# Minibinder designs against the phosphopantetheine-binding protein from Armatimonas sp.

The target is a phosphopantetheine-binding protein from Armatimonas sp.; the sequence used may be a single domain of it.

Target sequence: MIERTIQEIIVERLELPVSPEEIGVDAPLFWDASQGGLGLDSLSSLELLAGLSERFGLPMEDVETQDFRSIQTLADYLRRHGIED

Starting binder sequence: SEVEEKFRKGLPILAKHLKDALKGELEIVGLRPIVDENGRPHMLVTLRHDNKKTGKIREHESAIDISGSPLDYLISFYKFVLSIAMEAVKENQ

Computed backbone of the complex, before any changes:
């Protein structure tokens, strides 16, 4: 559920031409698509951070670079900070 | 420098997000590259916060390490702004 919400934020905020369910939750955010990643850059990651903070009502004050590895690691961060499916 | 230019390229996105978060109360009033005692480059960032609910104006300063990746220092800048916003919430109560 959290992962699906993150997929929706990614499609919406980054204006990707795919449906949310087409985004692999384990796909590394910053890796090239040729390597199985999403090909995001650091600026796109800030748009994602803003979207997560707004959608979940969580200031993300403890977020670190390693939490941005994939949708799954972002969801794990949110769960550690009390967000429930 | 190239590091300084990469930092400046990230700021417009952060500035847009920061303005939305603080409702236009926050302004970048200083950007000065410095080096710490170990020779590592930092950006000394000064933000002016005009708290329109209380009428208080404050300046906040942080030395952000820019030797890492752009994501590293952009997250550091986000946390800096977040700390200002959280301080303002406490003051407004």

Nothing described here was made or tested in a laboratory: the structures are computed models, and every effect on binding is a prediction.

1. The first design carried Leu71Tyr, in the binder's helix 2. The parent sequence had no dependable predicted placement on the target, so no contact could be assigned to Leu71. The swap is predicted to be damaging, and the parent sequence stayed as it was. Tyr71 had no reliable placement either. Tyrosine is bulkier than leucine and carries a polar hydroxyl, which may suit this position less well, but no contacts are available to test that idea.

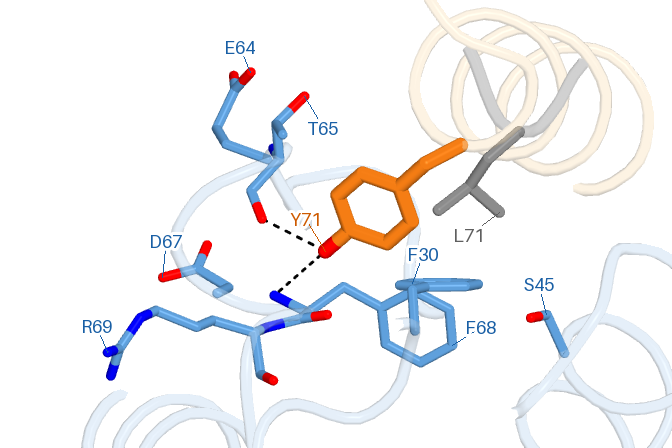
Leu71Tyr on the binder, with the old side chain in gray, the new one in orange, and target residues including Phe30, Thr65 and Phe68 in blue. Here and below, any dashes link polar atoms that lie close in one sampled model; some don't hold up in repeat predictions, and the text doesn't count them.

2. Gly10Glu replaced the smallest residue, near the start of the binder's helix 1, with a long, negatively charged one. Gly10 had no assignable contact in the parent sequence. This swap is also predicted to be damaging, and it was not kept. Glu10 gained no dependable contact. The model does not explain the result; added bulk or charge where there had been no side chain is one possibility.

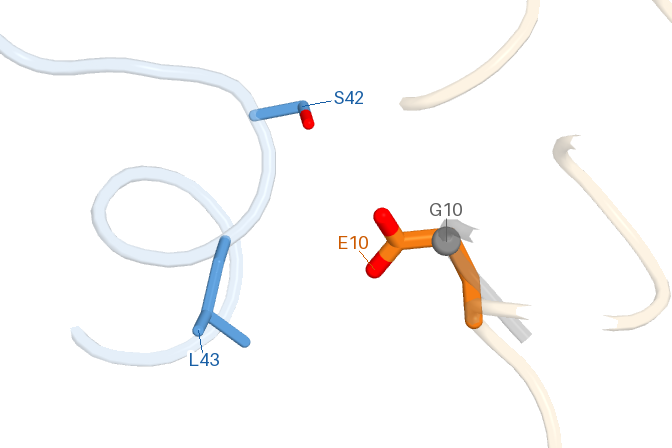
Gly10Glu on the binder, with target residues Ser42 and Leu43.

3. Tyr78Ser, in helix 2, exchanged a large aromatic side chain for a very small polar one. No contact could be credited to Tyr78, because the parent sequence still lacked a trustworthy placement. The design is predicted to be worse than its parent, which was retained. Ser78 could not be placed with confidence. The likeliest cause is the loss of the aromatic ring and the surface it could bury.

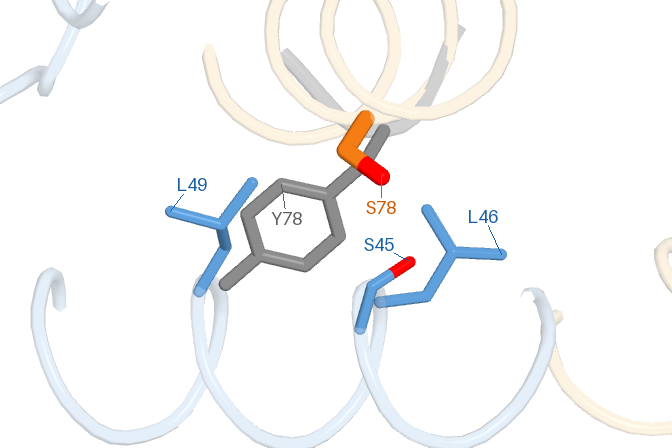
Tyr78Ser, with the old binder laid onto the new pose, near target residues Ser45, Leu46 and Leu49.

4. Pro70Arg changed the binder at the beginning of helix 2, putting a long, positively charged chain in place of a compact, rigid residue. Pro70 had no assignable target contact. The prediction is again damaging, so proline was kept. Arg70 had no dependable contact to report. Proline is common in the first turn of helices, so its loss may have affected the binder itself, though the model does not show this.

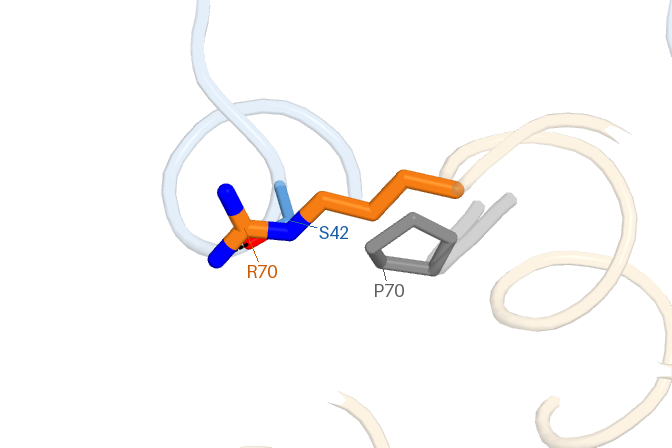
Pro70Arg on the binder, with target residue Ser42.

5. Tyr78Asn returned to position 78 in helix 2, this time with a mid-sized polar amide. Tyr78 in the parent sequence still had no contact that could be trusted. The swap is predicted to be damaging and was set aside. Asn78 had no reliable placement. Like serine, asparagine lacks an aromatic ring, which is consistent with a need for one here.

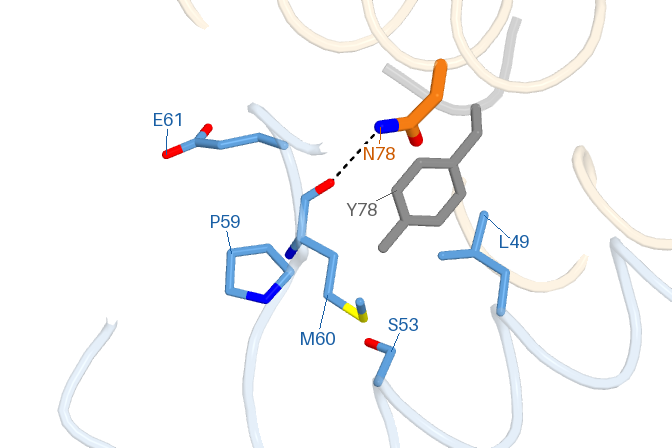
Tyr78Asn on the binder, with target residues Leu49, Ser53, Pro59, Met60 and Glu61.

6. Asp72Leu replaced a charged residue in helix 2 with a greasy one of similar size. No target contact could be assigned to Asp72. The design is predicted to be less favorable than the parent sequence, which was kept. Leu72 had no dependable contact. Leucine cannot form the side-chain hydrogen bonds or salt bridges open to aspartate, and that may be what was lost.

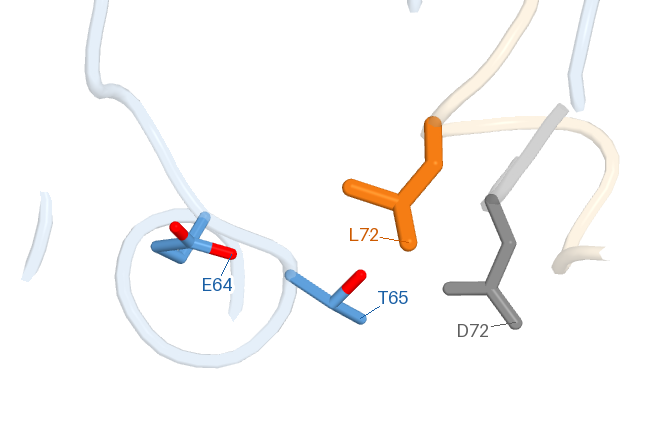
Asp72Leu on the binder, with target residues Glu64 and Thr65.

7. Ile75Tyr put a broad aromatic side chain where helix 2 had a compact, branched aliphatic one. Ile75 had no confidently modelled contact beforehand. The swap is predicted to be damaging, and isoleucine stayed. Tyr75 was not reliably placed. Its greater size is a plausible problem, but the model gives no contacts to confirm it.

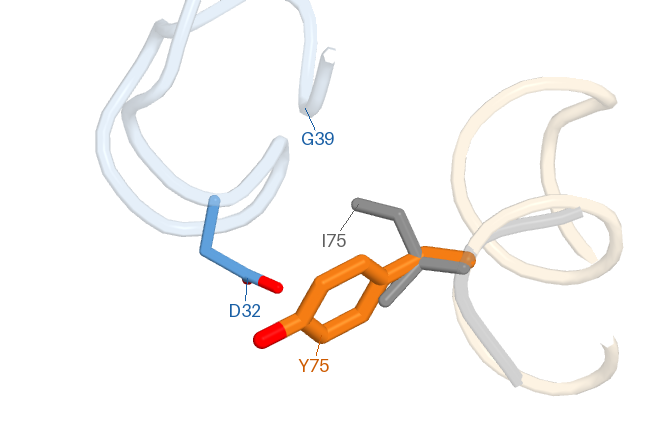
Ile75Tyr, with the old binder laid onto the new pose, near target residues Asp32 and Gly39.

8. Leu71Arg tried position 71 again, now with a long, positively charged side chain. As before, Leu71 had no contact that could be relied on. This design too is predicted to be damaging and was not carried forward. Arg71 had no trustworthy placement. Arginine is costly to bury in a greasy setting, so the result would fit a position that prefers a nonpolar side chain.

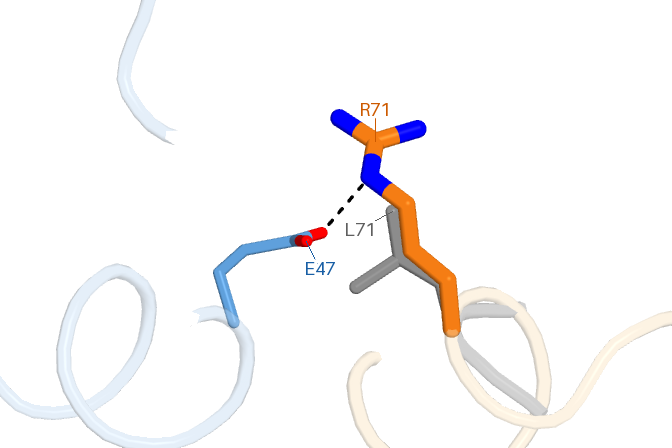
Leu71Arg, with the old binder laid onto the new pose, near target residue Glu47.

9. Ile75Lys placed a flexible, positively charged chain at position 75 in helix 2. Ile75 still had no assignable contact in the parent sequence. The prediction is damaging, and the parent sequence was unchanged. Lys75 made no dependable contact. The added charge is a reasonable suspect if this position faces nonpolar surface.

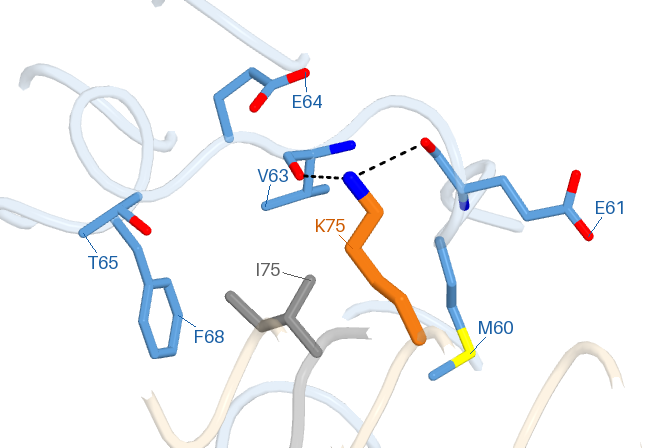
Ile75Lys on the binder, with target residues Met60, Glu61, Val63, Glu64, Thr65 and Phe68.

10. Met86Gln, toward the end of helix 2, exchanged a flexible nonpolar side chain for a polar one of similar length. Met86 had no contact that could be assigned. The swap is predicted to be strongly advantageous and was adopted into the parent sequence. The complex now had a dependable modelled placement, yet Gln86 itself only grazed the target's Pro59 and Glu61. A polar amide may suit this partly acidic edge better than methionine, but such light contact does not account for so large a gain.

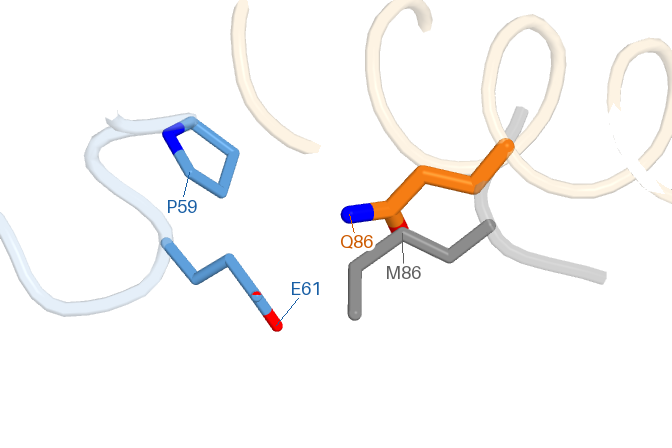
Met86Gln on the binder, with target residues Pro59 and Glu61.

11. Leu74Glu introduced a negative charge in the middle of helix 2. In the parent sequence, Leu74 rested against the target's Ser42 and Leu46. The swap is predicted to be severely damaging and was rejected. Glu74 kept both of those contacts and added a hydrogen bond to the target's Ser45. That bond evidently did not compensate, probably because a charged group is poorly suited to lying against leucine.

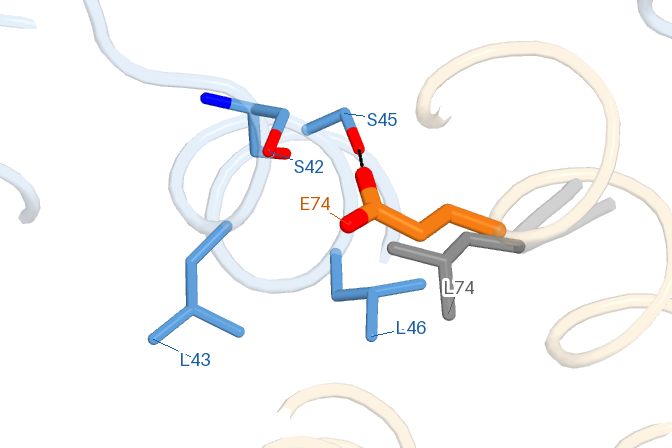
Leu74Glu on the binder, with target residues Ser42, Leu43, Ser45 and Leu46.

12. Leu71Met exchanged one nonpolar side chain for another, longer and more flexible. Leu71 had sat against the target's Phe30, Thr65 and Phe68. Despite the mild chemistry, the design is predicted to be severely damaging, and leucine was retained. Met71 kept all three contacts and reached Ser45 as well, while the binder's Lys79 lost its contact with the target's Val63. These changes do not readily explain the size of the drop; methionine's extra flexibility may contribute.

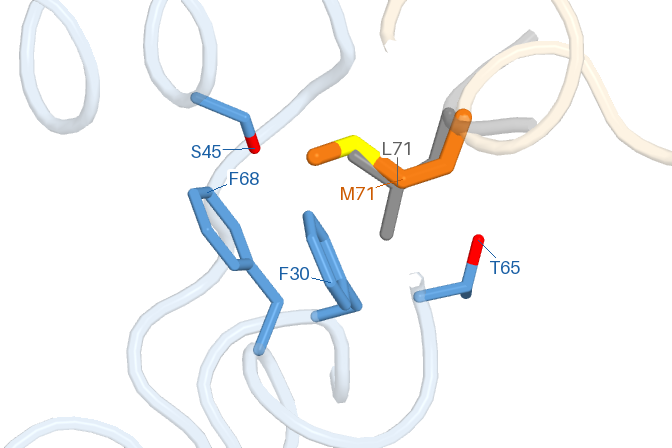
Leu71Met on the binder, with target residues Phe30, Ser45, Thr65 and Phe68.

13. Tyr78His kept an aromatic ring at position 78, but a smaller and more polar one. Tyr78 had packed against the target's Leu49 and Met60, and its side chain had hydrogen-bonded to the backbone of Pro59. The swap is predicted to be severely damaging and was not kept. His78 still touched Leu49 and hydrogen-bonded to the backbone of Pro59 and Met60, but no longer packed on Met60. In helix 1, Lys9, Ile13 and His17 also changed their contacts. The smaller ring probably fills this site less well.

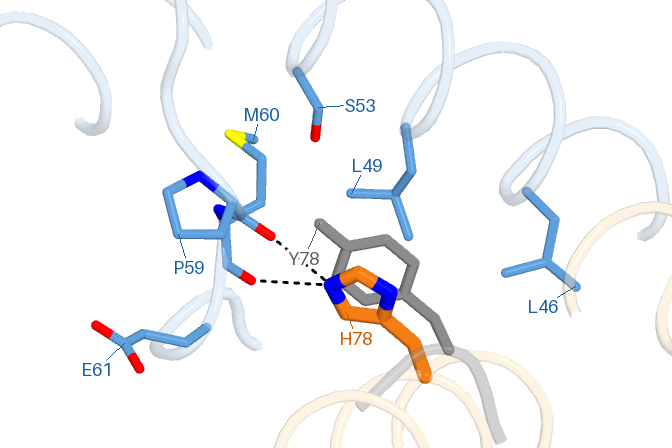
Tyr78His on the binder, with target residues Leu46, Leu49, Ser53, Pro59, Met60 and Glu61.

14. Pro12Glu replaced a rigid residue in helix 1 with a flexible, negatively charged one. Pro12 had no steady contact with the target. The swap is predicted to be strongly advantageous and joined Met86Gln in the parent sequence. Glu12 did not touch the target either. Elsewhere, His17 gained contact with the target's Glu54 and Leu74 with its Leu43, while Ile75 lost Glu64. Glutamate generally suits a helix better than proline does, so the benefit may come from a steadier helix 1, although the contacts cannot prove it.

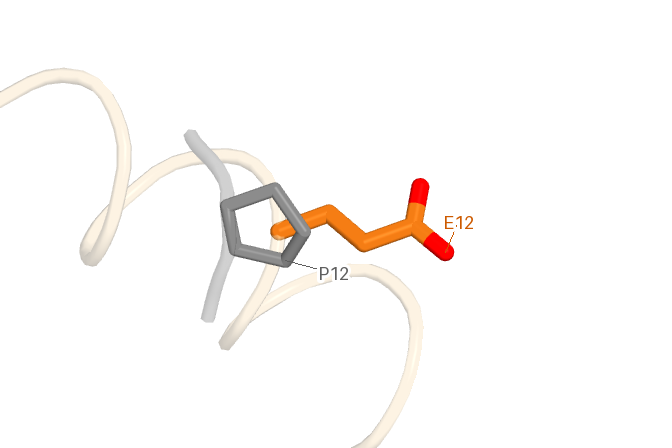
Pro12Glu on the binder, where no target residue lies close enough to be drawn.

15. Leu74Tyr tested an aromatic side chain at position 74. Leu74 now lay against the target's Ser42, Leu43 and Leu46. The design is predicted to be damaging, and leucine stayed. Tyr74 touched the same three residues, so the list of contacts does not explain the loss. Tyrosine's larger size or its polar hydroxyl may fit less comfortably there.

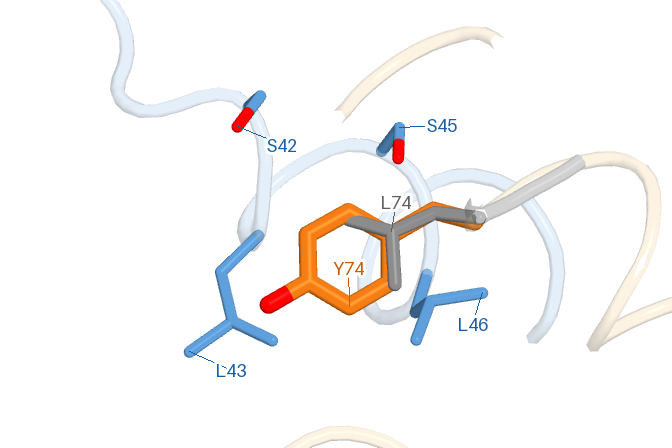
Leu74Tyr on the binder, with target residues Ser42, Leu43, Ser45 and Leu46.

16. His17Met replaced a polar ring in helix 1 with a flexible nonpolar chain. His17 had packed against the target's Ala50 and Glu54 and hydrogen-bonded to Glu54. The swap is predicted to be damaging and was dropped. Met17 kept its contact with Ala50 but lost both interactions with Glu54. Methionine has no group to pair with that acidic side chain, which probably accounts for at least part of the loss.

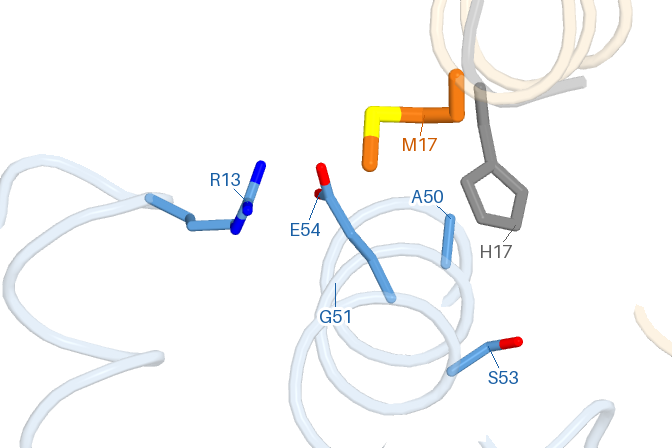
His17Met on the binder, with target residues Arg13, Ala50, Gly51, Ser53 and Glu54.

17. Tyr78Asp put a short, negatively charged side chain at position 78. Tyr78 had been packing on the target's Leu49 and Met60 and hydrogen-bonding to the backbone of Pro59. The prediction is severely damaging, and tyrosine was kept. With Asp78 the complex no longer had a dependable placement, so no new contacts can be listed. Aspartate offers neither an aromatic ring nor much nonpolar surface for Leu49 and Met60.

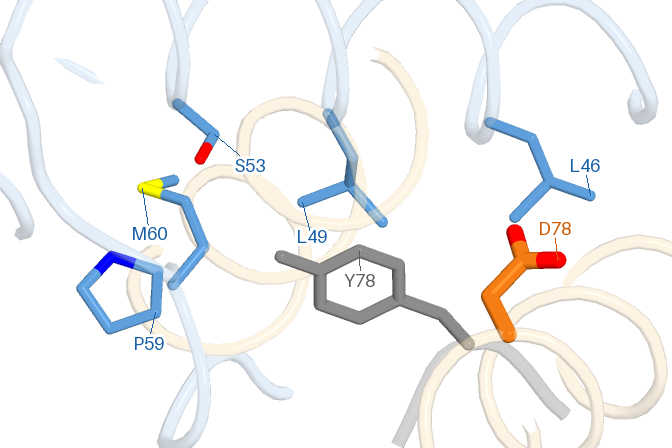
Tyr78Asp, with the variant laid onto the earlier design's pose, near target residues Leu46, Leu49, Ser53, Pro59 and Met60.

18. Leu14Met made a conservative change in helix 1. Leu14 had packed against the target's Leu46. The swap is predicted to be tolerated, with essentially no change, and the parent sequence kept its leucine. Met14 held the same contact with Leu46. Both side chains are nonpolar and similar in size, which probably explains the neutral result.

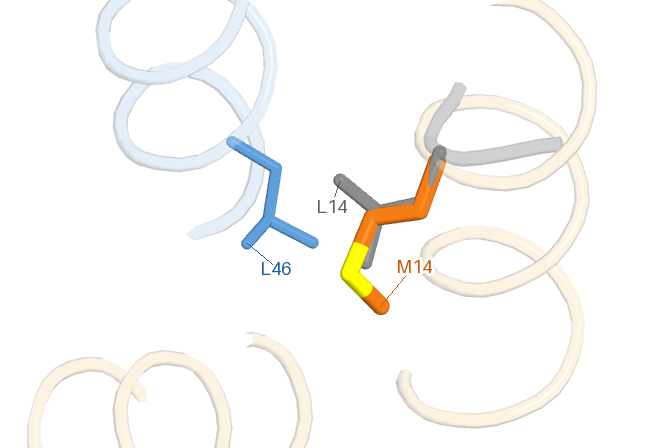
Leu14Met on the binder, with target residue Leu46.

The best design overall is therefore the starting sequence with Pro12Glu/Met86Gln, predicted to be a large improvement on the start.

Final binder sequence: SEVEEKFRKGLEILAKHLKDALKGELEIVGLRPIVDENGRPHMLVTLRHDNKKTGKIREHESAIDISGSPLDYLISFYKFVLSIAQEAVKENQ

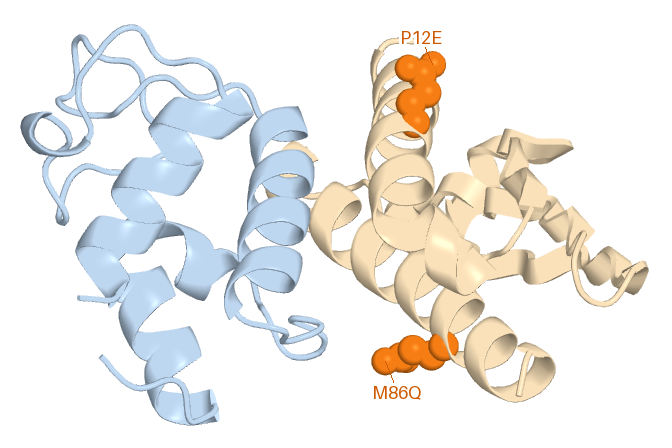
The whole final complex, with the target in pale blue, the binder in pale orange, and the side chains changed from the start, Glu12 and Gln86, as orange spheres.

The predictions favor a binder that lays two helices against this target, with helix 2 carrying most of the contacts. At position 71, leucine is preferred beside the target's Phe30, Thr65 and Phe68; tyrosine, arginine and even methionine were all predicted to be worse. Position 74 also favors leucine, against Ser42, Leu43 and Leu46, over glutamate or tyrosine. Position 75 favors isoleucine, which meets Val63, Thr65 and Phe68 in the final model, over tyrosine or lysine.

Position 78 gives the most consistent lesson: keep tyrosine, which combines packing on Leu49 and Met60 with a hydrogen bond to the backbone of Pro59. Serine, asparagine, histidine and aspartate all fell short.

Polar side chains have their place around this nonpolar core. His17 is favored beside Glu54, and Asp72 hydrogen-bonds to Thr65 in the final model. Gln86 hydrogen-bonds to Glu61 there, and Lys79 forms a salt bridge with Glu64, though no swap tested Lys79. In helix 1, position 14 accepts leucine or methionine against Leu46.

Some advice is less certain. Glu12 is favored without touching the target, so its benefit probably lies within the binder. Gly10 and Pro70 are best left alone, but their swaps were judged before any dependable placement existed, so the reason is unknown. Above all, the predictions warn against putting charge at positions 71, 74, 75 or 78, and against assuming that a swap which preserves its contacts will preserve predicted binding.